User: What chemical problem does this site on a Bacteroidota cupin type-2 domain-containing protein pose for an 82-residue minibinder?

Target: MTKFEKGKVFKATEVIDYTDGGVVSKEFIHSNAGSVTVFSFDAGQGLSEHTAPYDALLQVIDGVMELTVEDKVFDIKSGESFVIPSGARHSVKANERFKMVITMIRG

Starting binder: NLEGKEIKRKIKFTLILNFKDGSSQTFVRLDLADDNGTNEMTPSELKLLKRFIAEMLSEFSGETLAQIKSQTIKVRYYLEVN

This is the structural model for those sequences.
Amino acid sequence: MTKFEKGKVFKATEVIDYTDGGVVSKEFIHSNAGSVTVFSFDAGQGLSEHTAPYDALLQVIDGVMELTVEDKVFDIKSGESFVIPSGARHSVKANERFKMVITMIRG
Amino acid sequence: NLEGKEIKRKIKFTLILNFKDGSSQTFVRLDLADDNGTNEMTPSELKLLKRFIAEMLSEFSGETLAQIKSQTIKVRYYLEVN
Repeated sequence: MTKFEKGKVFKATEVIDYTDGGVVSKEFIHSNAGSVTVFSFDAGQGLSEHTAPYDALLQVIDGVMELTVEDKVFDIKSGESFVIPSGARHSVKANERFKMVITMIRG
Repeated sequence: NLEGKEIKRKIKFTLILNFKDGSSQTFVRLDLADDNGTNEMTPSELKLLKRFIAEMLSEFSGETLAQIKSQTIKVRYYLEVN
């Protein structure tokens, strides 16, 4: 069940703003089959190392994300994408503010 | 209330984690509120809040979770015209 307004053209960068010292999220789609979520990270924010039980498609839409996957560091620029394999250890760092969309398919 | 325009009641969840070293991290989730005429959280909204908290905490290792000193949960309703 998703509460994001359907049937309307939008720019993902415009539906979410940054919060000082924070990480903001908004779901576009959420169901038993998966989710699509937009995030914004203020500079200095991040997510510590963890794993997820499903593959994750990350699409950077503003700024630059520093992503570490299994001890390898990647800078992912606006317009670029990355698929994190299910079970892979990963962490996220915002050396500067960025926005991304995450798609996860379950099953 | 407006000719063809829709006023949407929104809900903002805020999770603040305070760590033993004095640092903190803030997570925010924005969603549509249920249309029930009150600011009392509905069962559906409570389910969304619990899901949000579980998802954000899953971003941390057990070692990092053990460093949480306290957590604050805030819920705010607001109106947005689209």

Expert: The site combines a strand's backbone hydrogen-bonding groups with nonpolar, polar and charged side chains. A binder has to fit them while compensating for the water it displaces. All structures and outcomes here are computed, with no laboratory measurement behind them.

User: Each trial edits the parent sequence, meaning the best binder so far. After Phe27→Met, does it bind more or less avidly?

Expert: Less avidly, by prediction. Phe27, on the binder's second strand, rests against target Val23 and Leu47. Methionine only grazes Val23, so its flexible chain probably covers this nonpolar patch less well.

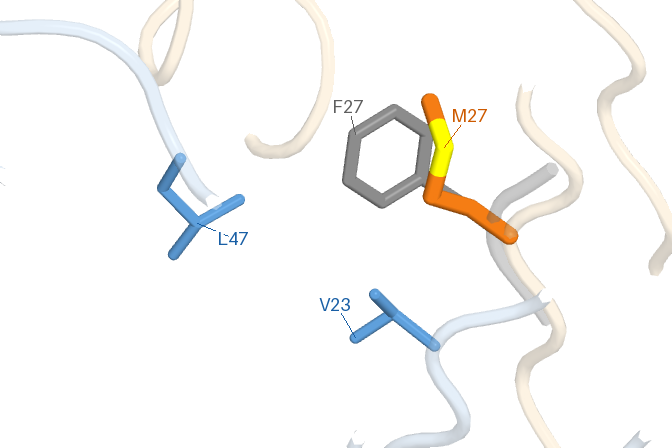
Phe27→Met is shown with the old side chain gray, the new one orange, and target Val23 and Leu47 blue. Here and below, any dashes link polar atoms that lie close in one sampled model; the text follows the consensus of the predictions, so the two can differ.

User: Is Asp31→Leu expected to increase affinity?

Expert: No; a large decrease is expected. Asp31, on the second strand, lies near target Glu27, so removing its like charge might seem helpful. Yet the variant cannot be placed reliably, and the contacts do not explain the loss.

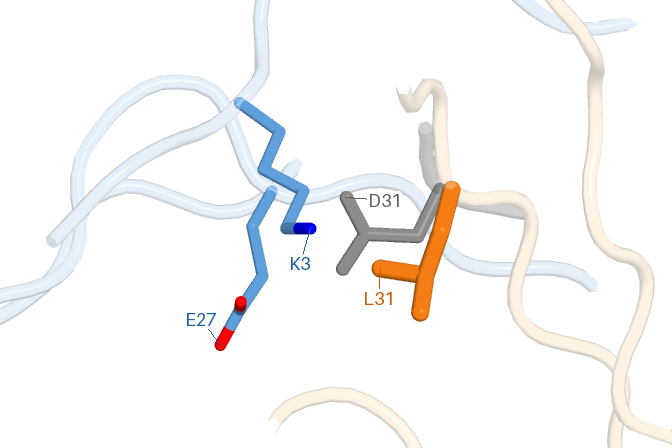
Asp31→Leu is overlaid on the earlier design's pose, beside target Lys3 and Glu27.

User: True or false: the Val28→Gly variant binds less tightly than the parent sequence.

Expert: True, as modelled. Binder Val28 pairs its backbone with target Val23 and Ser25 and leans on Val24. The variant's position is uncertain, but glycine lacks a side chain and may loosen the pairing strand.

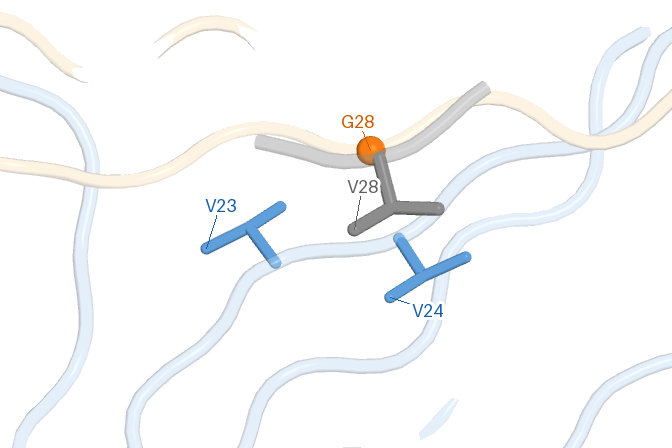
Val28→Gly appears with target Val23 and Val24.

User: Would ordering Phe27→Trp give me a better binder?

Expert: No, a worse one is predicted. No dependable arrangement replaces phenylalanine's fit against target Val23 and Leu47. The larger ring may not fit, suggesting that aromatic character alone is insufficient.

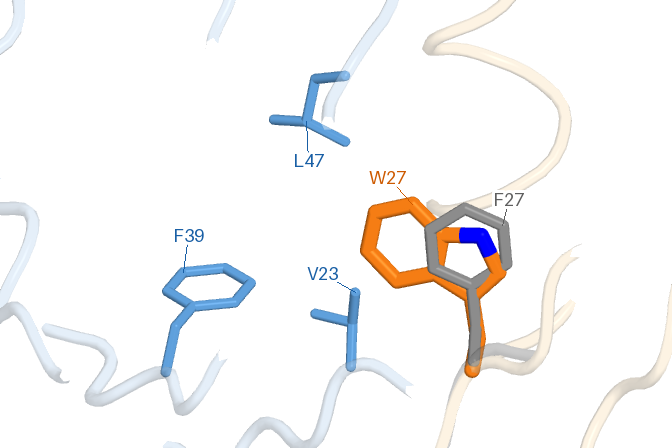
Phe27→Trp appears with target Val23, Phe39 and Leu47.

User: Would you expect Phe60→Leu to help the binder engage the target?

Expert: Yes, it should help. In a binder loop, Phe60 only brushes target Ser48, whereas leucine settles against Leu47. Binder Ser61 gains hydrogen bonds to target Ser48 as binder Glu59 loses one, so removing the ring may let the loop sit better. The parent sequence now carries Leu60.

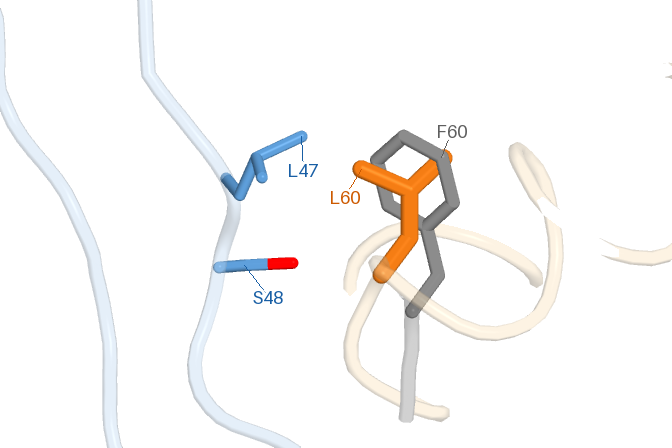
Phe60→Leu appears with target Leu47 and Ser48.

User: After Val28→Ala, is binding more or less avid?

Expert: Less avid, the prediction suggests. Alanine keeps the backbone pairing and still touches target Val24, though binder Leu60 leaves target Leu47. A methyl group probably buries less surface and supports a strand less well than branched valine.

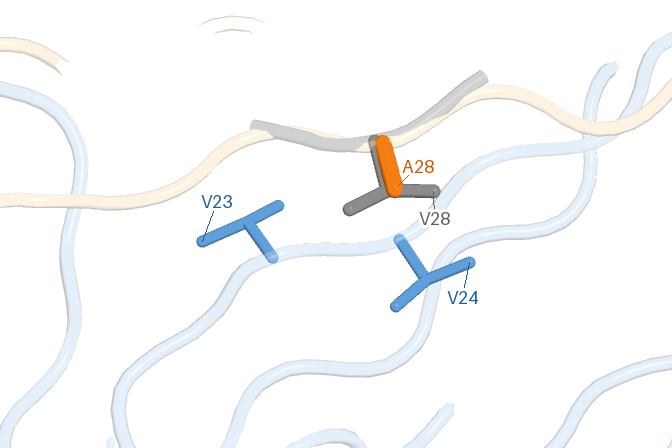
Val28→Ala is shown beside target Val23 and Val24.

User: Is Ser61→Ala expected to raise affinity?

Expert: No; a decrease is expected. Binder Ser61 nestles against target Ser48 and Glu49. Alanine makes backbone hydrogen bonds to both but loses that packing and the side-chain bond to Ser48, while binder Leu60 slips off target Leu47. The hydroxyl likely anchors the loop.

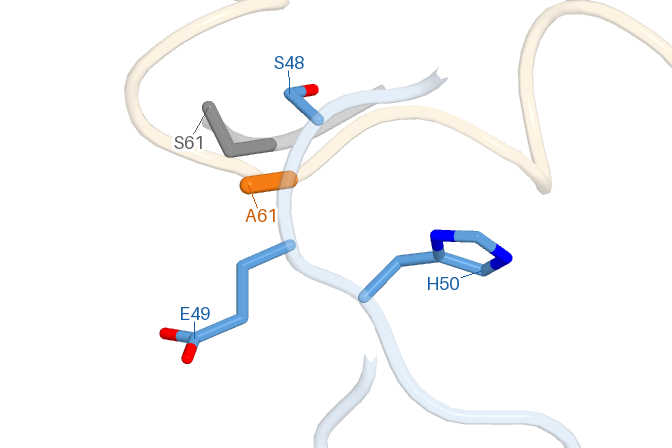
Ser61→Ala appears with target Ser48, Glu49 and His50.

User: True or false: Phe52→Tyr weakens binding relative to the parent sequence.

Expert: True, predicted binding is far weaker. Either ring, on the binder's first helix, only skims target Ser25. Elsewhere, binder Met56 and Leu60 lose their respective contacts with target Phe39 and Leu47. The added hydroxyl may disturb how the helix sits.

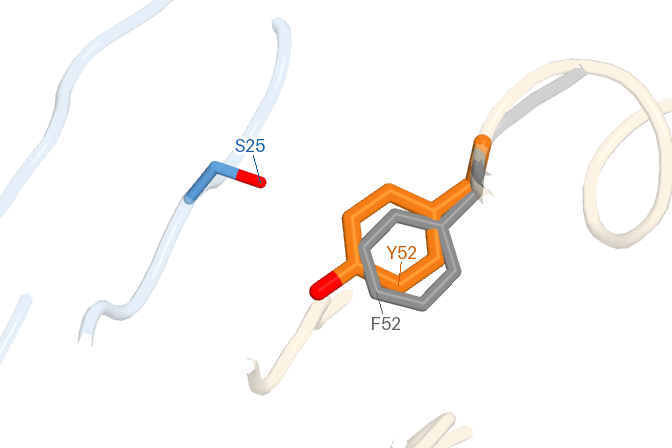
Phe52→Tyr is shown beside target Ser25.

User: Would I get a better binder by ordering Glu59→Gly?

Expert: No, a worse one, by prediction. Glu59, on the first helix, lies against target Leu47 and His50 and hydrogen-bonds to His50. Glycine offers just a backbone bond to Ser48, and binder Leu60 and Ser61 also lose packing. A substantial side chain seems to support this corner.

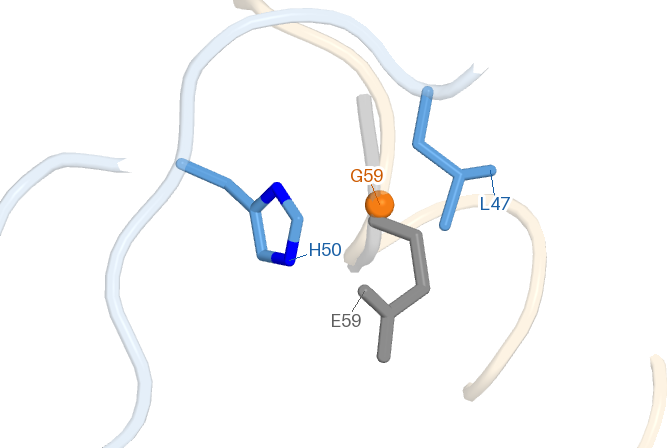
Glu59→Gly appears with target Leu47 and His50.

User: Should Phe27→Ile help engagement?

Expert: No, it is expected to hinder it greatly, and the variant has no trustworthy placement. Isoleucine is nonpolar, but its branched shape may not span target Val23 and Leu47 as phenylalanine does. Together with methionine and tryptophan, it points to a shape requirement.

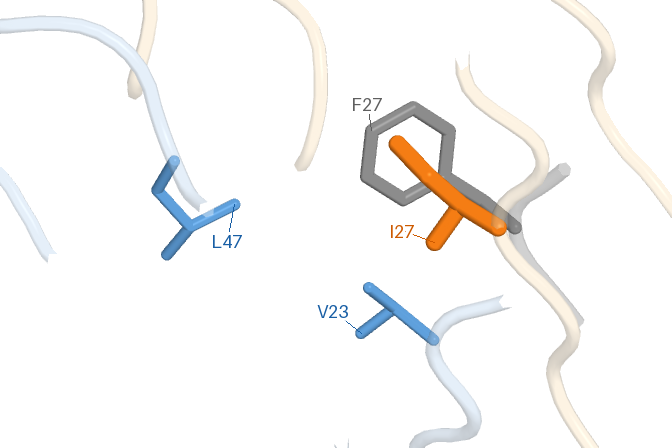
Phe27→Ile is shown beside target Val23 and Leu47.

User: After Gln25→Lys, does the binder hold on more or less avidly?

Expert: Far less avidly, as computed. Gln25, on the second strand, hydrogen-bonds to target Gln45 and the Gly46 backbone. Those bonds may matter in this parent sequence, but the variant's pose is too uncertain to show what lysine does.

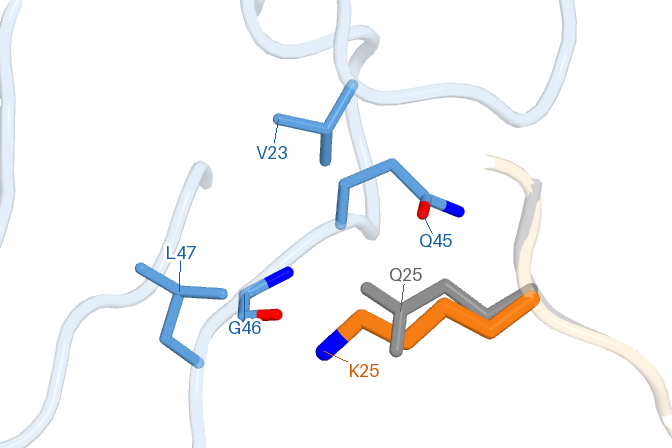
Gln25→Lys is overlaid on the earlier design's pose, with target Val23, Gln45, Gly46 and Leu47.

User: Is Val28→Ile expected to increase affinity?

Expert: Yes, an increase is expected. Isoleucine preserves the backbone pairing and the contact with target Val24, and also reaches Thr19. Its extra carbon probably buries more surface while retaining the branching that suits strands. Ile28 joins Leu60 in the parent sequence.

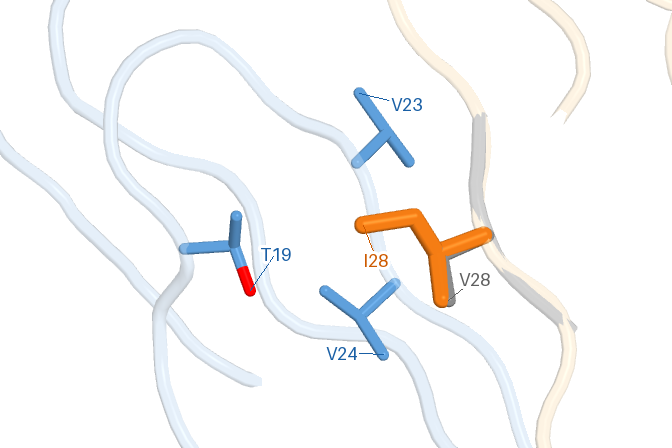
Val28→Ile appears with target Thr19, Val23 and Val24.

User: True or false: the Lys8→Leu variant binds less tightly than the parent sequence.

Expert: False; predicted binding is roughly equal. Lys8, on the binder's first strand, hardly reaches target Glu5, and leucine makes no consistent contact, so little seems at stake. Lys8 stays.

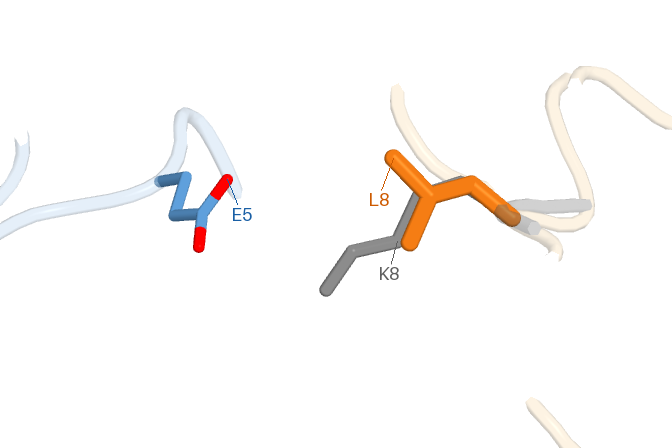
Lys8→Leu is shown with target Glu5.

User: Would ordering Leu60→Gln give me a better binder?

Expert: No, an equivalent one is predicted. Glutamine trades packing against target Leu47 for a hydrogen bond to Ser48, while binder Gln25, Arg29 and Glu59 give up some contact. Leucine's earlier advantage may therefore owe more to replacing the bulky ring than to being nonpolar. Leu60 stays.

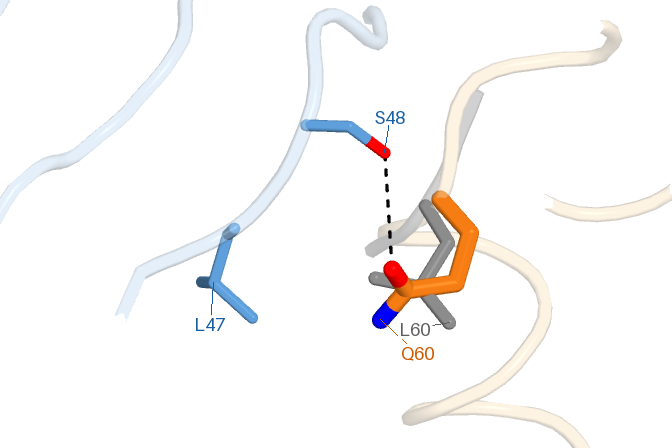
Leu60→Gln appears with target Leu47 and Ser48.

User: Would you expect Arg51→Tyr to help engagement?

Expert: No, it should hinder it severely. Arg51, on the first helix, forms a salt bridge with target Glu27 and a hydrogen bond with His30. Tyrosine touches target Met1 and His30 and hydrogen-bonds to Glu27, but binder Arg29 loses its hold on target Ser25. The positive charge probably matters, particularly with binder Glu55 also near that acidic residue.

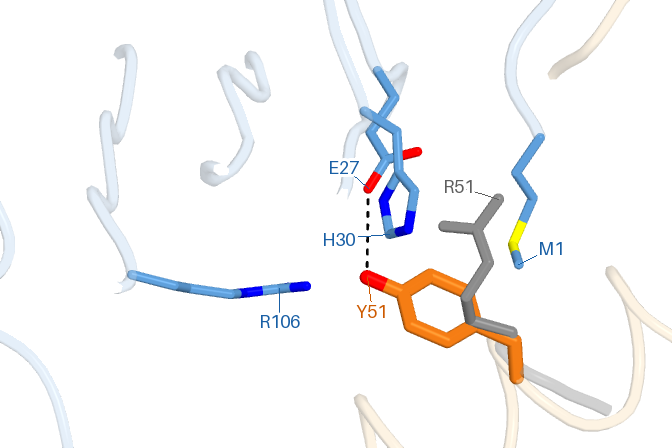
Arg51→Tyr appears with target Met1, Glu27, His30 and Arg106.

User: After Glu59→Met, is binding more or less avid?

Expert: More avid, by prediction. Methionine gives up the side-chain hydrogen bond to target His50 but still lies against Leu47 and His50, and adds Phe39. A long, uncharged chain likely suits this largely nonpolar surface better than a carboxylate. Met59 enters the parent sequence.

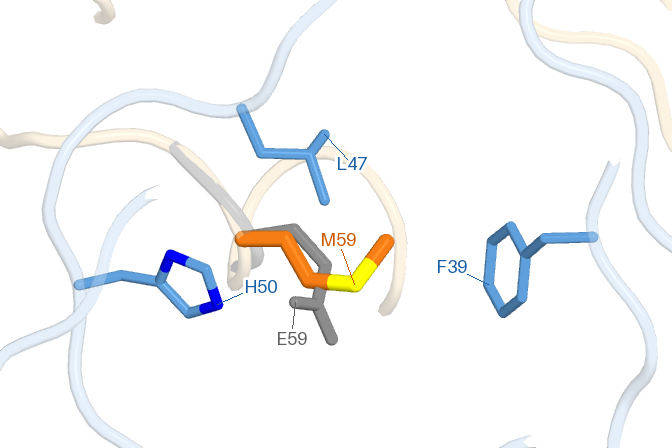
Glu59→Met appears with target Phe39, Leu47 and His50.

User: On this parent sequence, is Gln25→Lys expected to increase affinity?

Expert: No; essentially no change is expected, so Gln25 stays. Both residues hydrogen-bond to the backbone of target Gly46, and glutamine here has no bond to Gln45 to lose. Binder Ile28 and Met59 may also cushion this previously costly edit, though their roles cannot be separated.

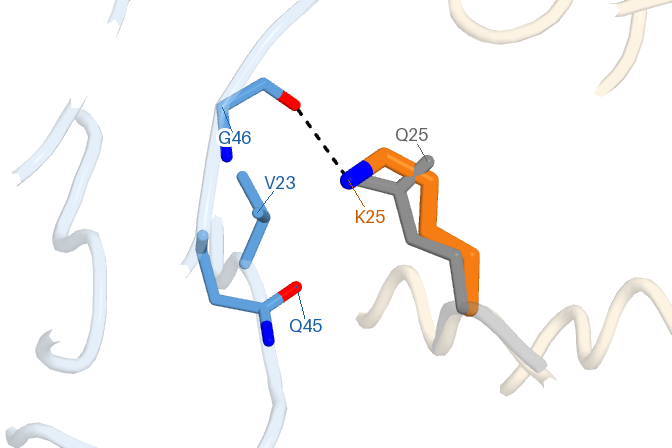
Gln25→Lys is shown beside target Val23, Gln45 and Gly46.

User: True or false: Leu32→Glu makes binding less tight.

Expert: False; modelled binding is about the same. At this second-strand position, glutamate keeps leucine's contact with target Lys3 and adds a salt bridge to Lys26. Binder Leu30 gains packing against target Lys26, while binder Arg29 loses packing against target Glu27. The cost of stripping water from the charges may offset the bridge. Leu32 stays.

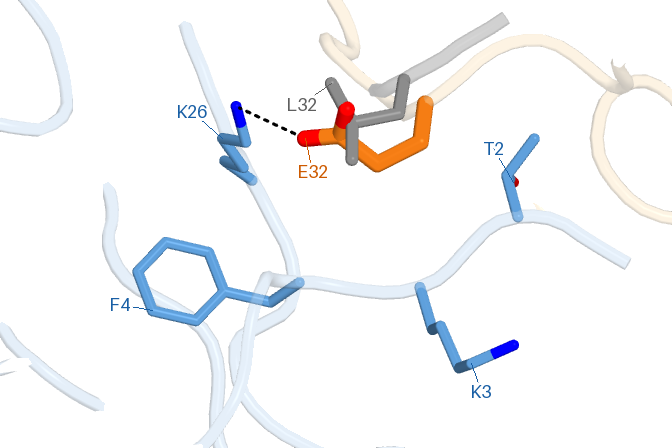
Leu32→Glu appears with target Thr2, Lys3, Phe4 and Lys26.

User: Which design ranks best overall?

Expert: The one carrying Val28→Ile + Glu59→Met + Phe60→Leu, which is predicted to bind far better than the start, with a confidently modelled interface.

Its sequence: NLEGKEIKRKIKFTLILNFKDGSSQTFIRLDLADDNGTNEMTPSELKLLKRFIAEMLSMLSGETLAQIKSQTIKVRYYLEVN

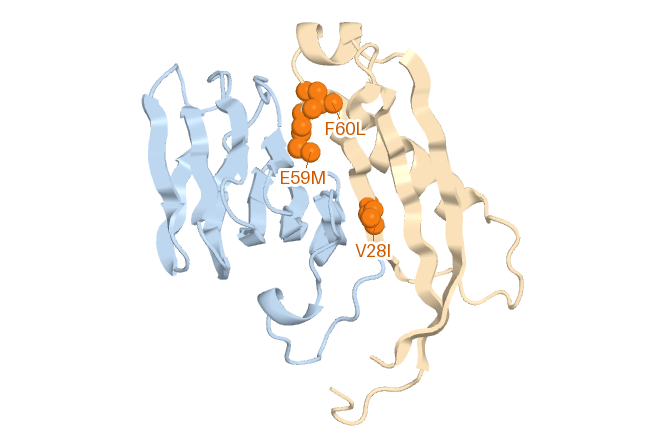
The whole final complex shows the target in pale blue and the binder in pale orange, with side chains that differ from the start as orange spheres.

User: What does this target want from a binder?

Expert: The predictions favor a strand whose positions 26, 28 and 30 pair with the backbone of target Val23 and Ser25. On it, they prefer phenylalanine at 27, covering target Val23 and Leu47, and isoleucine at 28, reaching target Thr19 and Val24. Beyond the strand, they favor arginine at 51 for target Glu27, a long nonpolar chain at 59 for target Phe39, Leu47 and His50, leucine or glutamine at 60, and serine at 61 for target Ser48.

They disfavor shrinking binder positions 28 or 59, reshaping 27, removing the charge at 51 or the hydroxyl at 61, and placing leucine at 31 or tyrosine at 52. Binder positions 8 and 32 tolerate the edits tried without benefiting, while lysine at 25 is harmless or very costly depending on the rest of the sequence.